# Nanobody variants against dihydroneopterin aldolase

The target was dihydroneopterin aldolase from Sphingomonadales.

Target sequence: MGEPQYATRVRVRDLPLLADIGINPDEIGRRQPLVISVELLLSADRVDGIAETVDYRRVAQAAEDLALVHIPLIETFAQRLGERCLDFSMVVEARVSVDKPFALTRGLAGVEVVVVRR

Starting nanobody, numbered sequentially along the chain: QVQLVESGGGLVQPGGSLRLSCAASGFTYDNYWDNWVRQPPGKGLEWVSGITSKSGYITYADSVEGRFTIIRDNDKKMVYLQMTSLKTEDTAVYYCARYNLGGSERTLNHEGQGTQVTVSS

The predicted pose of the binder on its target:
């Protein structure tokens, strides 16, 4: 009998942050709320110890650190966060969602970026 | 589904004060982010302040920090915005909005009719 195979994702879901985001002159230097979600696919088939996984608190911290500097586009914010998450060697794919909840008078604007290790 | 109703707006002079109220009714998640947003005349939405239900994380837009205070009363299901040192730039329709957190489906509950704040000499 073959053993089961695993695919393990670590996630941070719906993290609210203030970020210096946007391209309009009245946005630069003014913080706005974003809502961040991250899913990280691990390289290990089976996770047996903490060395084979990612501390989700470090993921949240990476998002908070990015929010401290001006980034023009939420696409770029998501791309950079995904790249930061690939700095964890056990991560092979980072899926990052960024909502900008007050960008529209109706509806919910956002982006989703998938960053994969080559 | 939750209903959010704004009240407390009015006409005030620069330097004056107002307290806005947001009454919540109906079904709600236990983890949410309540926000005040405003729409100045002829402009888009501008976020003002927010408070999370679970952690009590409070944030303010830079333009209002030190002048406005967001307050939650869970027993009364109310969120308030205490505004002081009002400026003409604060003139807007003010809305409260709830972003539901931690669910599988992201939702932003509807802005109500809003409440008009006019700061004029």
């Amino acid at each position: 009998m073959g053993e089961p195979q695993y695919a393990t994702r670590v996630r941070v879901r719906d993290l609210p942050l203030l970020a210096d985001i946007g391209i309009n002159p009245d946005e630069i230097g003014r913080r706005q709320p974003l809502v961040i979600s991250v899913e990280l696919l691990l390289s290990a088939d089976r996770v047996d110890g903490i060395a084979e996984t990612v501390d989700y608190r470090r993921v949240a911290q990476a998002a908070e650190d990015l929010a401290l500097v001006h980034i023009p586009l939420i696409e770029t914010f998501a791309q950079r966060l995904g790249e930061r998450c690939l700095d964890f060697s056990m991560v092979v794919e980072a899926r990052v969602s960024v909502d900008k909840p007050f960008a529209l008078t109706r509806g919910l604007a956002g982006v989703e970026v998938v960053v994969v290790r080559r | 589904q939750v209903q959010l109703v704004e009240s407390g707006g009015g006409l005030v002079q620069p330097g004056g004060s107002l307290r806005l109220s947001c009454a919540a009714s109906g079904f709600t998640y236990d983890n949410y982010w309540d926000n005040w947003v405003r729409q100045p005349p002829g402009k888009g939405l501008e976020w003002v302040s927010g408070i999370t239900s679970k952690s009590g994380y409070i944030t303010y837009a830079d333009s209002v920090e030190g002048r406005f205070t967001i307050i939650r009363d869970n027993d009364k299901k109310m969120v308030y915005l205490q505004m002081t040192s009002l400026k003409t730039e604060d003139t807007a329709v003010y809305y409260c909005a709830r972003y539901n957190l931690g669910g599988s489906e992201r939702t932003l509950n509807h802005e109500g009719q809003g409440t008009q704040v006019t700061v004029s000499s």

All structures and effects on binding described here were computational predictions, and none was measured.

## G103W + L108F

In the starting binder, G103 only grazed target R13 and D14, while L108 lay against target loop residues P101 and F102. Predicted affinity fell when both were replaced, and the starting design remained the running best.

The new W103 reached target R13, F108 kept the leucine's partners, and binder E46 gained contact with target R30. The contacts did not explain the decline, and neither edit could be blamed alone.

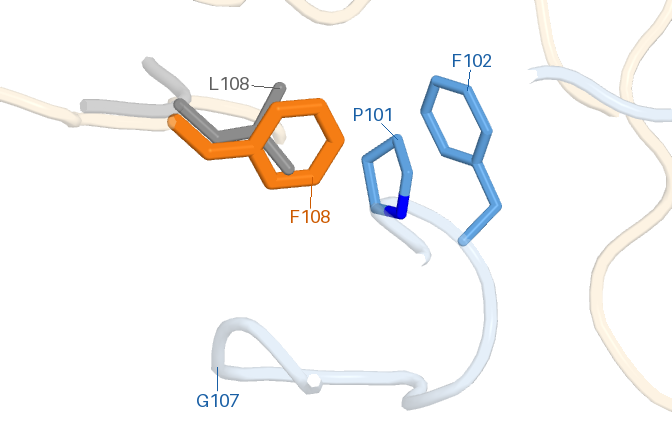
L108F beside target P101, F102 and G107, with the old side chain in gray, the new one in orange and target residues in blue. Dashes in these pictures mark polar contacts in a single prediction; the description keeps to bonds found in a majority of the models.

## N35M

Binder N35 rested against the ring of target F102. Methionine left predicted affinity about the same, and the edit was not kept.

M35 touched target P33 as well as F102, while binder R106 came close to the like-charged target R13. That repulsion may have offset any benefit from the added nonpolar contact.

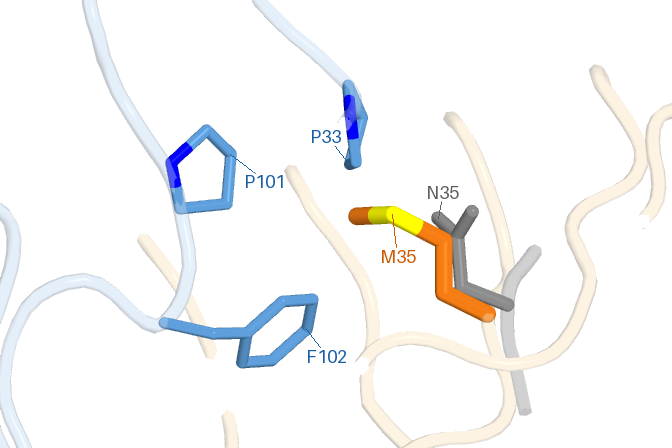
N35M with target P33, P101 and F102.

## Y57R + N100S

Both binder residues were peripheral, Y57 just brushing target P16 and N100 just brushing target D14. Together the edits were predicted to strengthen binding, and this mutant became the running best.

R57 still hardly reached P16, and S100 had no lasting target contact. Elsewhere, binder H110 gained a hydrogen bond to the backbone of target T105. The benefit may therefore have been indirect, and this mutant alone could not assign it to either edit.

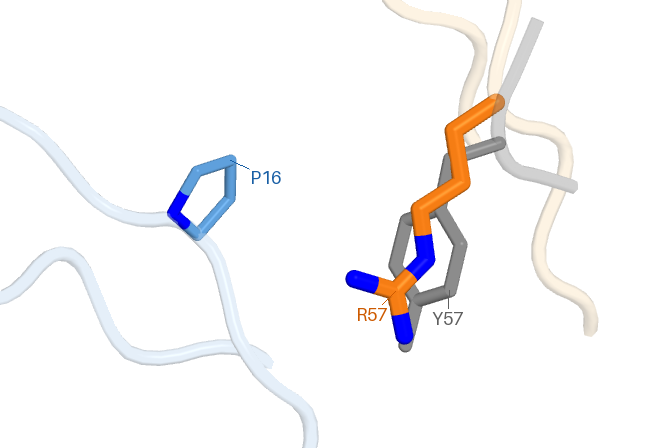
Y57R near target P16.

## S100N

This edit restored asparagine at binder position 100, where serine had made no consistent contact. Predicted affinity was essentially unchanged, so the running best kept S100.

N100 again made only glancing contact with target D14. Because the mutant differed from the start by Y57R alone, that edit probably accounted for the preceding gain.

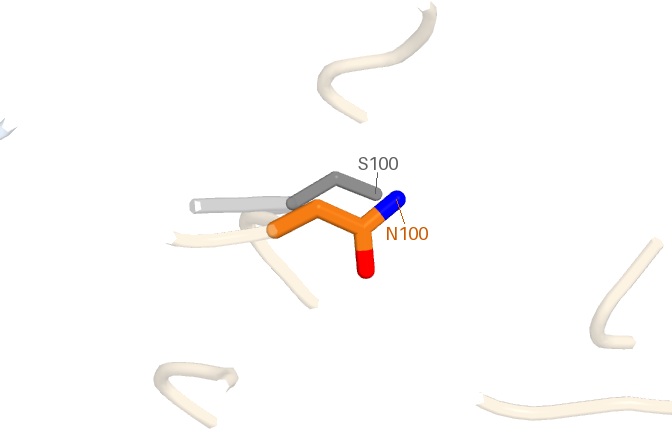
S100N, with no target residue close enough to be drawn.

## R57Y + G102L

Binder R57 lay at the edge of contact with target P16, and the backbone of binder G102 formed a hydrogen bond with target D14. The pair of edits was predicted to weaken binding and was dropped.

Neither Y57 nor L102 held a steady target contact, and binder A97 lost touch with target F102. Undoing Y57R and disturbing the backbone beside D14 were both plausible causes, which this mutant did not separate.

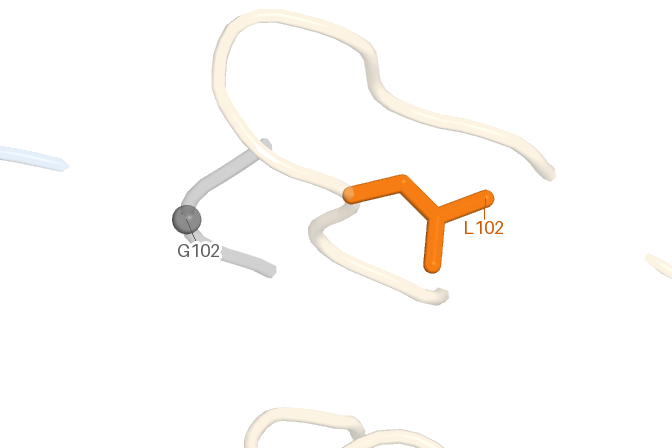
G102L, with the old binder laid onto the new pose and no target residue near enough to draw.

## H110S

Binder H110 sat against target T105 and hydrogen-bonded to its backbone. With serine there, predicted affinity fell, and histidine was retained.

S110 scarcely reached T105. Although serine can form hydrogen bonds, it was probably too short to span the distance to this target loop.

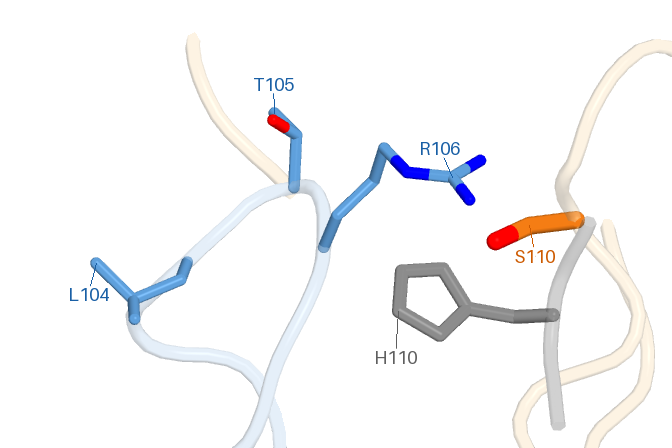
H110S beside target L104, T105 and R106.

## W33F

Binder W33 covered a nonpolar patch formed by target P16, P33 and V35. The smaller ring made little difference to predicted affinity, and the running best stayed as it was.

F33 kept the contacts with the prolines but not with V35. An aromatic ring against the prolines thus appeared sufficient in this background.

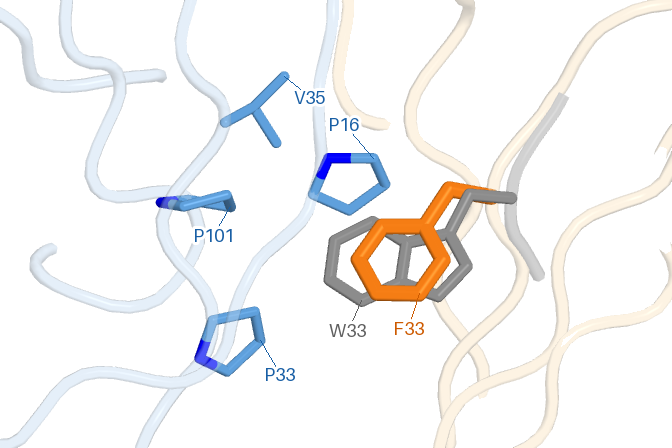
W33F among target P16, P33, V35 and P101.

## R106Y

Binder R106 lay against target D14 and formed a salt bridge with it, though close to the positive charge of target R13. Tyrosine was predicted to weaken binding and was not adopted.

Y106 instead met target P101 and F102 and hydrogen-bonded to the P101 backbone, while binder L108 lost its contacts with those same residues. The tyrosine seemed to displace an existing nonpolar contact and give up the salt bridge in doing so.

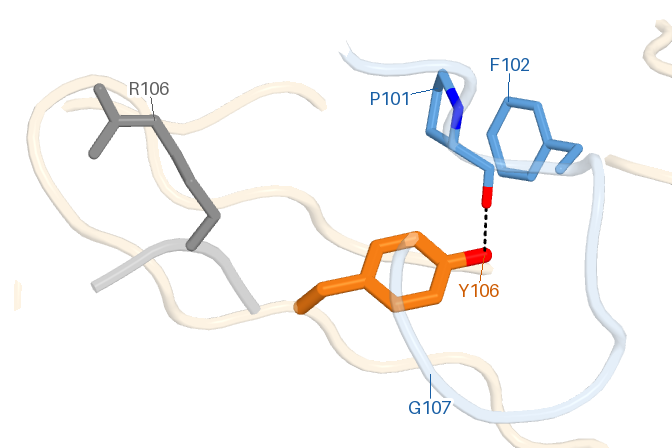
R106Y with target P101, F102 and G107, the old binder laid onto the new pose.

## L101R + H110Y

Binder L101 leaned on target D14, and binder H110 touched target T105 and bonded to its backbone. Predicted affinity held roughly level in the double mutant, and neither edit was carried forward.

R101 formed a salt bridge with D14 but also pressed against the like-charged target R13. Y110 stayed against T105 and hydrogen-bonded to the backbone of target L104, T105 and R106, and binder R57 bonded to the backbone of target P16. However, binder G102 and R106 lost their hydrogen bond and salt bridge to D14, and binder T59 left target L18. The gains and losses may have cancelled.

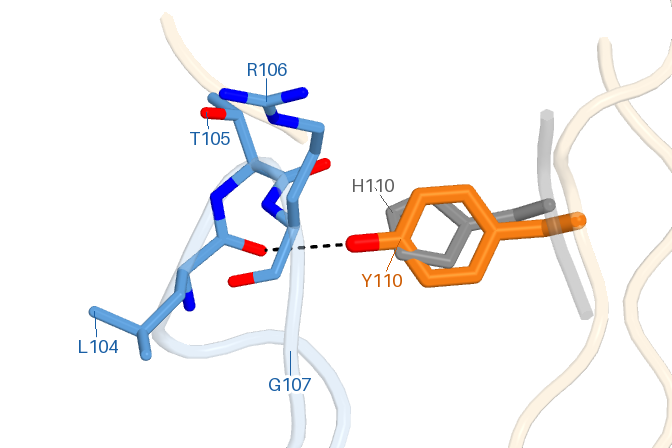
H110Y alongside target L104, T105, R106 and G107.

## Y99I

Binder Y99 contacted target V35, D99, P101 and L108, with a hydrogen bond to D99. Isoleucine produced no clear change in predicted affinity, and tyrosine stayed in the running best.

I99 touched target P101 and F102. Elsewhere, binder W33 reached target L18, binder R106 reached target L108, and binder Y60 made a backbone hydrogen bond to target R31. These adjustments may have compensated for the tyrosine's lost contacts.

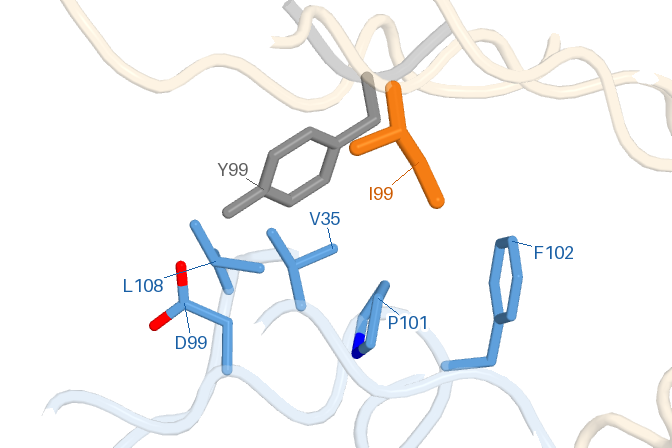
Y99I among target V35, D99, P101, F102 and L108.

## N35M in the Y57R + N100S background

Binder N35, still in contact with target F102, was again changed to methionine. This time predicted affinity rose, and the mutant became the running best.

As before, M35 spanned target P33 and F102. Now binder W33 also gained target L18, and binder Y60 gained a backbone hydrogen bond to target R31. The flexible, nonpolar side chain likely suited the proline and phenylalanine rings, but the earlier neutral result suggested that its benefit depended on the surrounding interface.

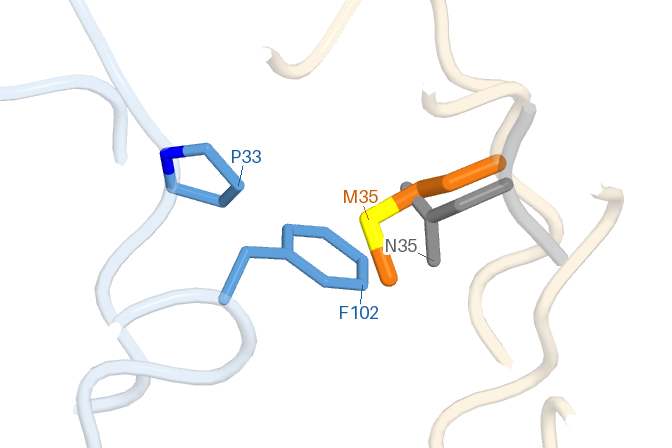
N35M with target P33 and F102.

## T59I

Binder T59 sat against target L18. Predicted affinity fell sharply with isoleucine, and the edit was discarded.

I59 still touched L18, and binder R57 gained a hydrogen bond to the backbone of target P16. However, binder W33, M35 and L45 lost their contacts with target L18, P33 and F102, respectively. The bulkier side chain may have shifted the binder across the nonpolar surface, even though its chemistry matched the neighboring leucine.

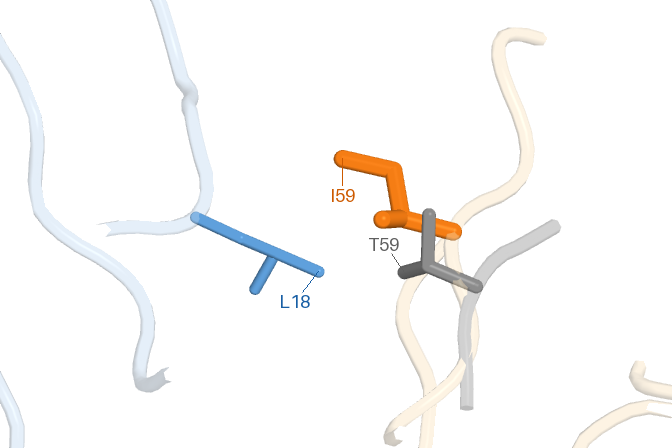
T59I next to target L18.

## R57W

In the running best, binder R57 made only a marginal contact, with target E64. Tryptophan was predicted to strengthen binding, making this mutant the new running best.

W57 lay against target P16 and L17. Its broad indole ring probably covered a stretch of strand that neither arginine nor the original tyrosine had closely covered.

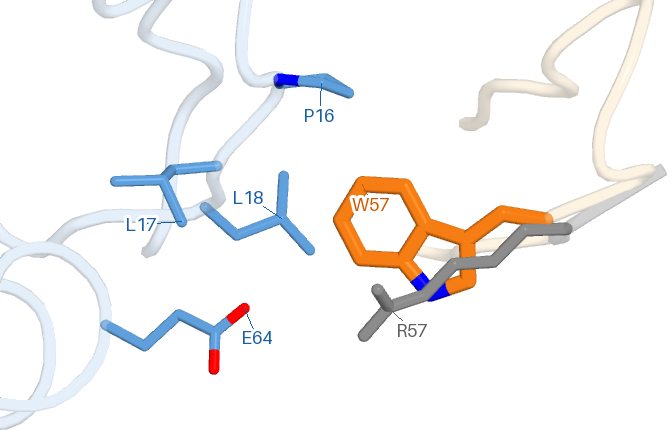
R57W with target P16, L17, L18 and E64.

## W57F

Binder W57, which bridged target P16 and L17, was reduced to phenylalanine. Predicted affinity fell, so tryptophan was kept.

F57 retained P16 but not L17. Binder W33 also lost target L18, and the backbone hydrogen bond from binder Y60 to target R31 disappeared. Together with tyrosine's minimal contact here, this suggested that the reach of the indole mattered more than aromatic character alone.

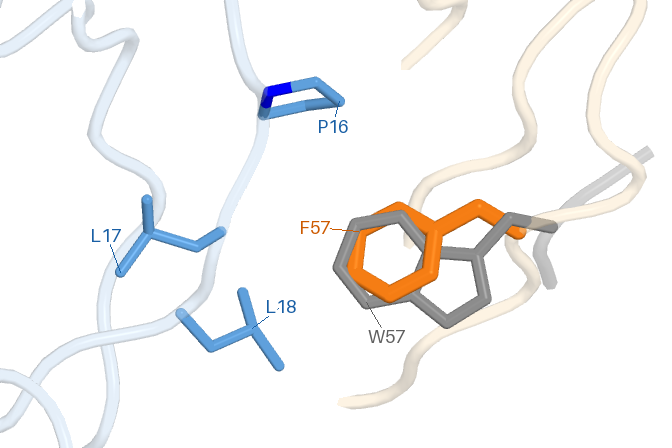
W57F beside target P16, L17 and L18.

## L101G

Binder L101 rested on target D14. Removing its side chain was predicted to weaken binding greatly, and the running best was unchanged.

G101 hardly met D14. The losses extended to binder W33, M35 and Y60, which gave up their links to target L18, P33 and R31, respectively. Leucine may have helped to seat the whole binder, through its own contact or by keeping the loop less flexible than glycine did.

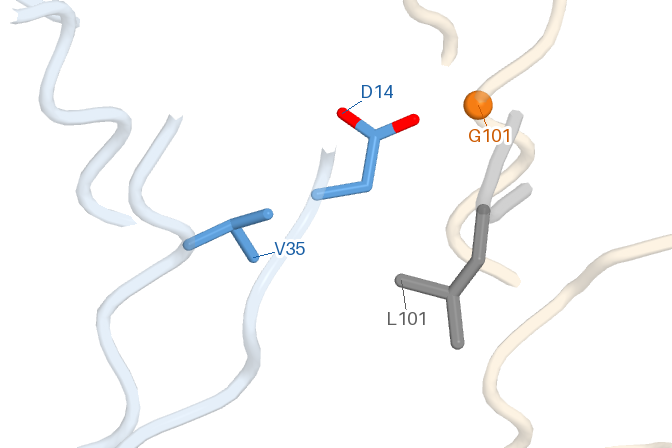
L101G near target D14 and V35.

## G102F

Binder G102 hydrogen-bonded through its backbone to target D14. Phenylalanine caused a large fall in predicted affinity and was not retained.

F102 in the binder found no stable target partner, and the hydrogen bond was gone. Binder W33 lost target L18, binder Y99 no longer lay closely against target D99, and binder R106 approached the like-charged target R13. The loop probably needed glycine's small size or backbone freedom to fit here.

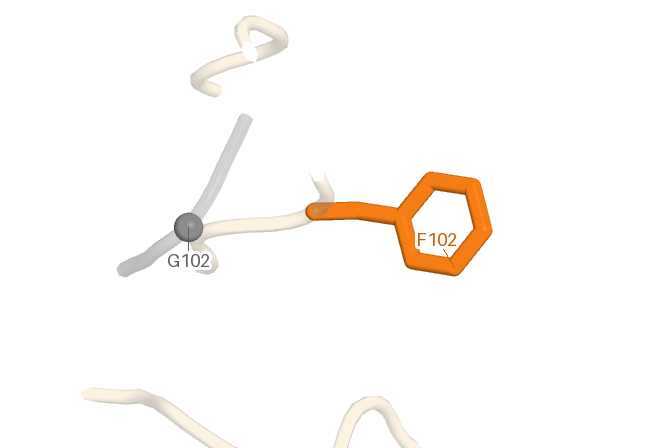
G102F, with the old binder laid onto the new pose and no target residue within drawing range.

## G102Q

The same binder glycine, with its backbone bond to target D14, was next replaced by the flexible, polar glutamine. Predicted affinity again fell steeply, and glycine stayed.

Q102 made no persistent target contact. Binder H110 gained contact with target T105, but binder W33, L45 and W57 parted from target L18, T105 and L17, respectively. Leucine, phenylalanine and glutamine had all removed the backbone bond, which pointed to limited space or backbone geometry rather than side-chain polarity.

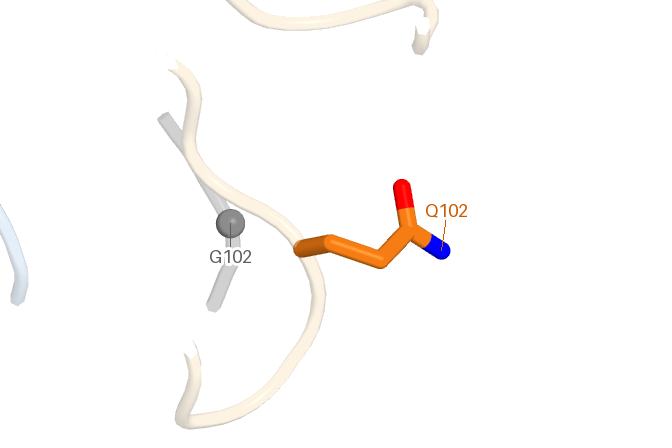
G102Q, with the old binder laid onto the new pose and no target residue close enough to show.

## S100R

Binder S100 only skimmed target D14. Arginine left predicted affinity much as it was, and the edit was not taken up.

Despite its opposite charge, R100 formed no salt bridge with D14 and remained barely in contact. The similar results for serine, asparagine and arginine suggested that this side chain contributed little to the interface.

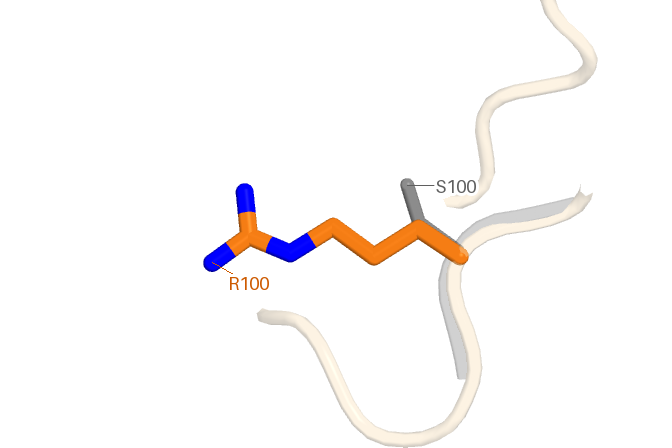
S100R, with no target residue near enough to be drawn.

## N35M + Y57W + N100S

The best design overall was the running best established by R57W. It differed from the start by N35M + Y57W + N100S, and its predicted affinity was far higher, with a confidently modelled interface.

Final sequence: QVQLVESGGGLVQPGGSLRLSCAASGFTYDNYWDMWVRQPPGKGLEWVSGITSKSGWITYADSVEGRFTIIRDNDKKMVYLQMTSLKTEDTAVYYCARYSLGGSERTLNHEGQGTQVTVSS

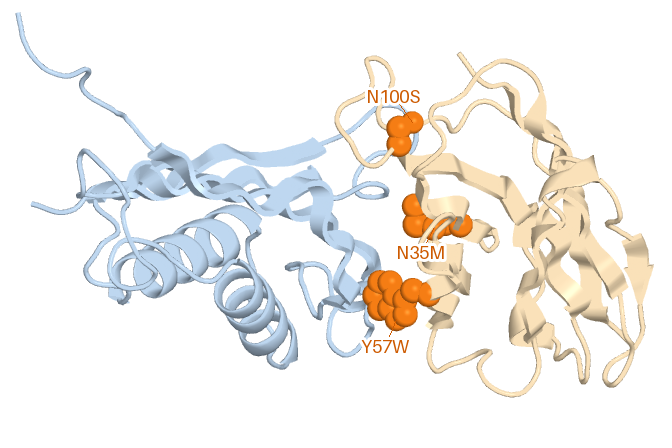
The final complex, with the target in pale blue, the binder in pale orange and the side chains that differ from the start as orange spheres.

## What the predictions favored

The predictions favored broad nonpolar coverage of target P16, L17, L18, P33, V35 and F102. On the binder, this meant tryptophan at 57, methionine at 35 in a suitable background, and an aromatic ring at 33. Binder V37, L45, W47 and A97 completed the surface around target F102, while binder E46 and D62 formed salt bridges with target R30 and R31, although none of these was varied.

Beside target D14, the favored binder residues were leucine at 101 and glycine at 102. Binder position 110 appeared to need a side chain long enough to hydrogen-bond to the backbone around target T105, as histidine did. Position 99 accepted tyrosine or isoleucine, and position 100 tolerated every residue tried.

The binder edits predicted to be most costly were adding a large side chain at 102, removing the one at 101, and replacing the small threonine at 59 with isoleucine. The predictions also disfavored serine at 110, tyrosine at 106 and a smaller ring at 57. In general, they favored added contact only when the rest of the interface stayed in place.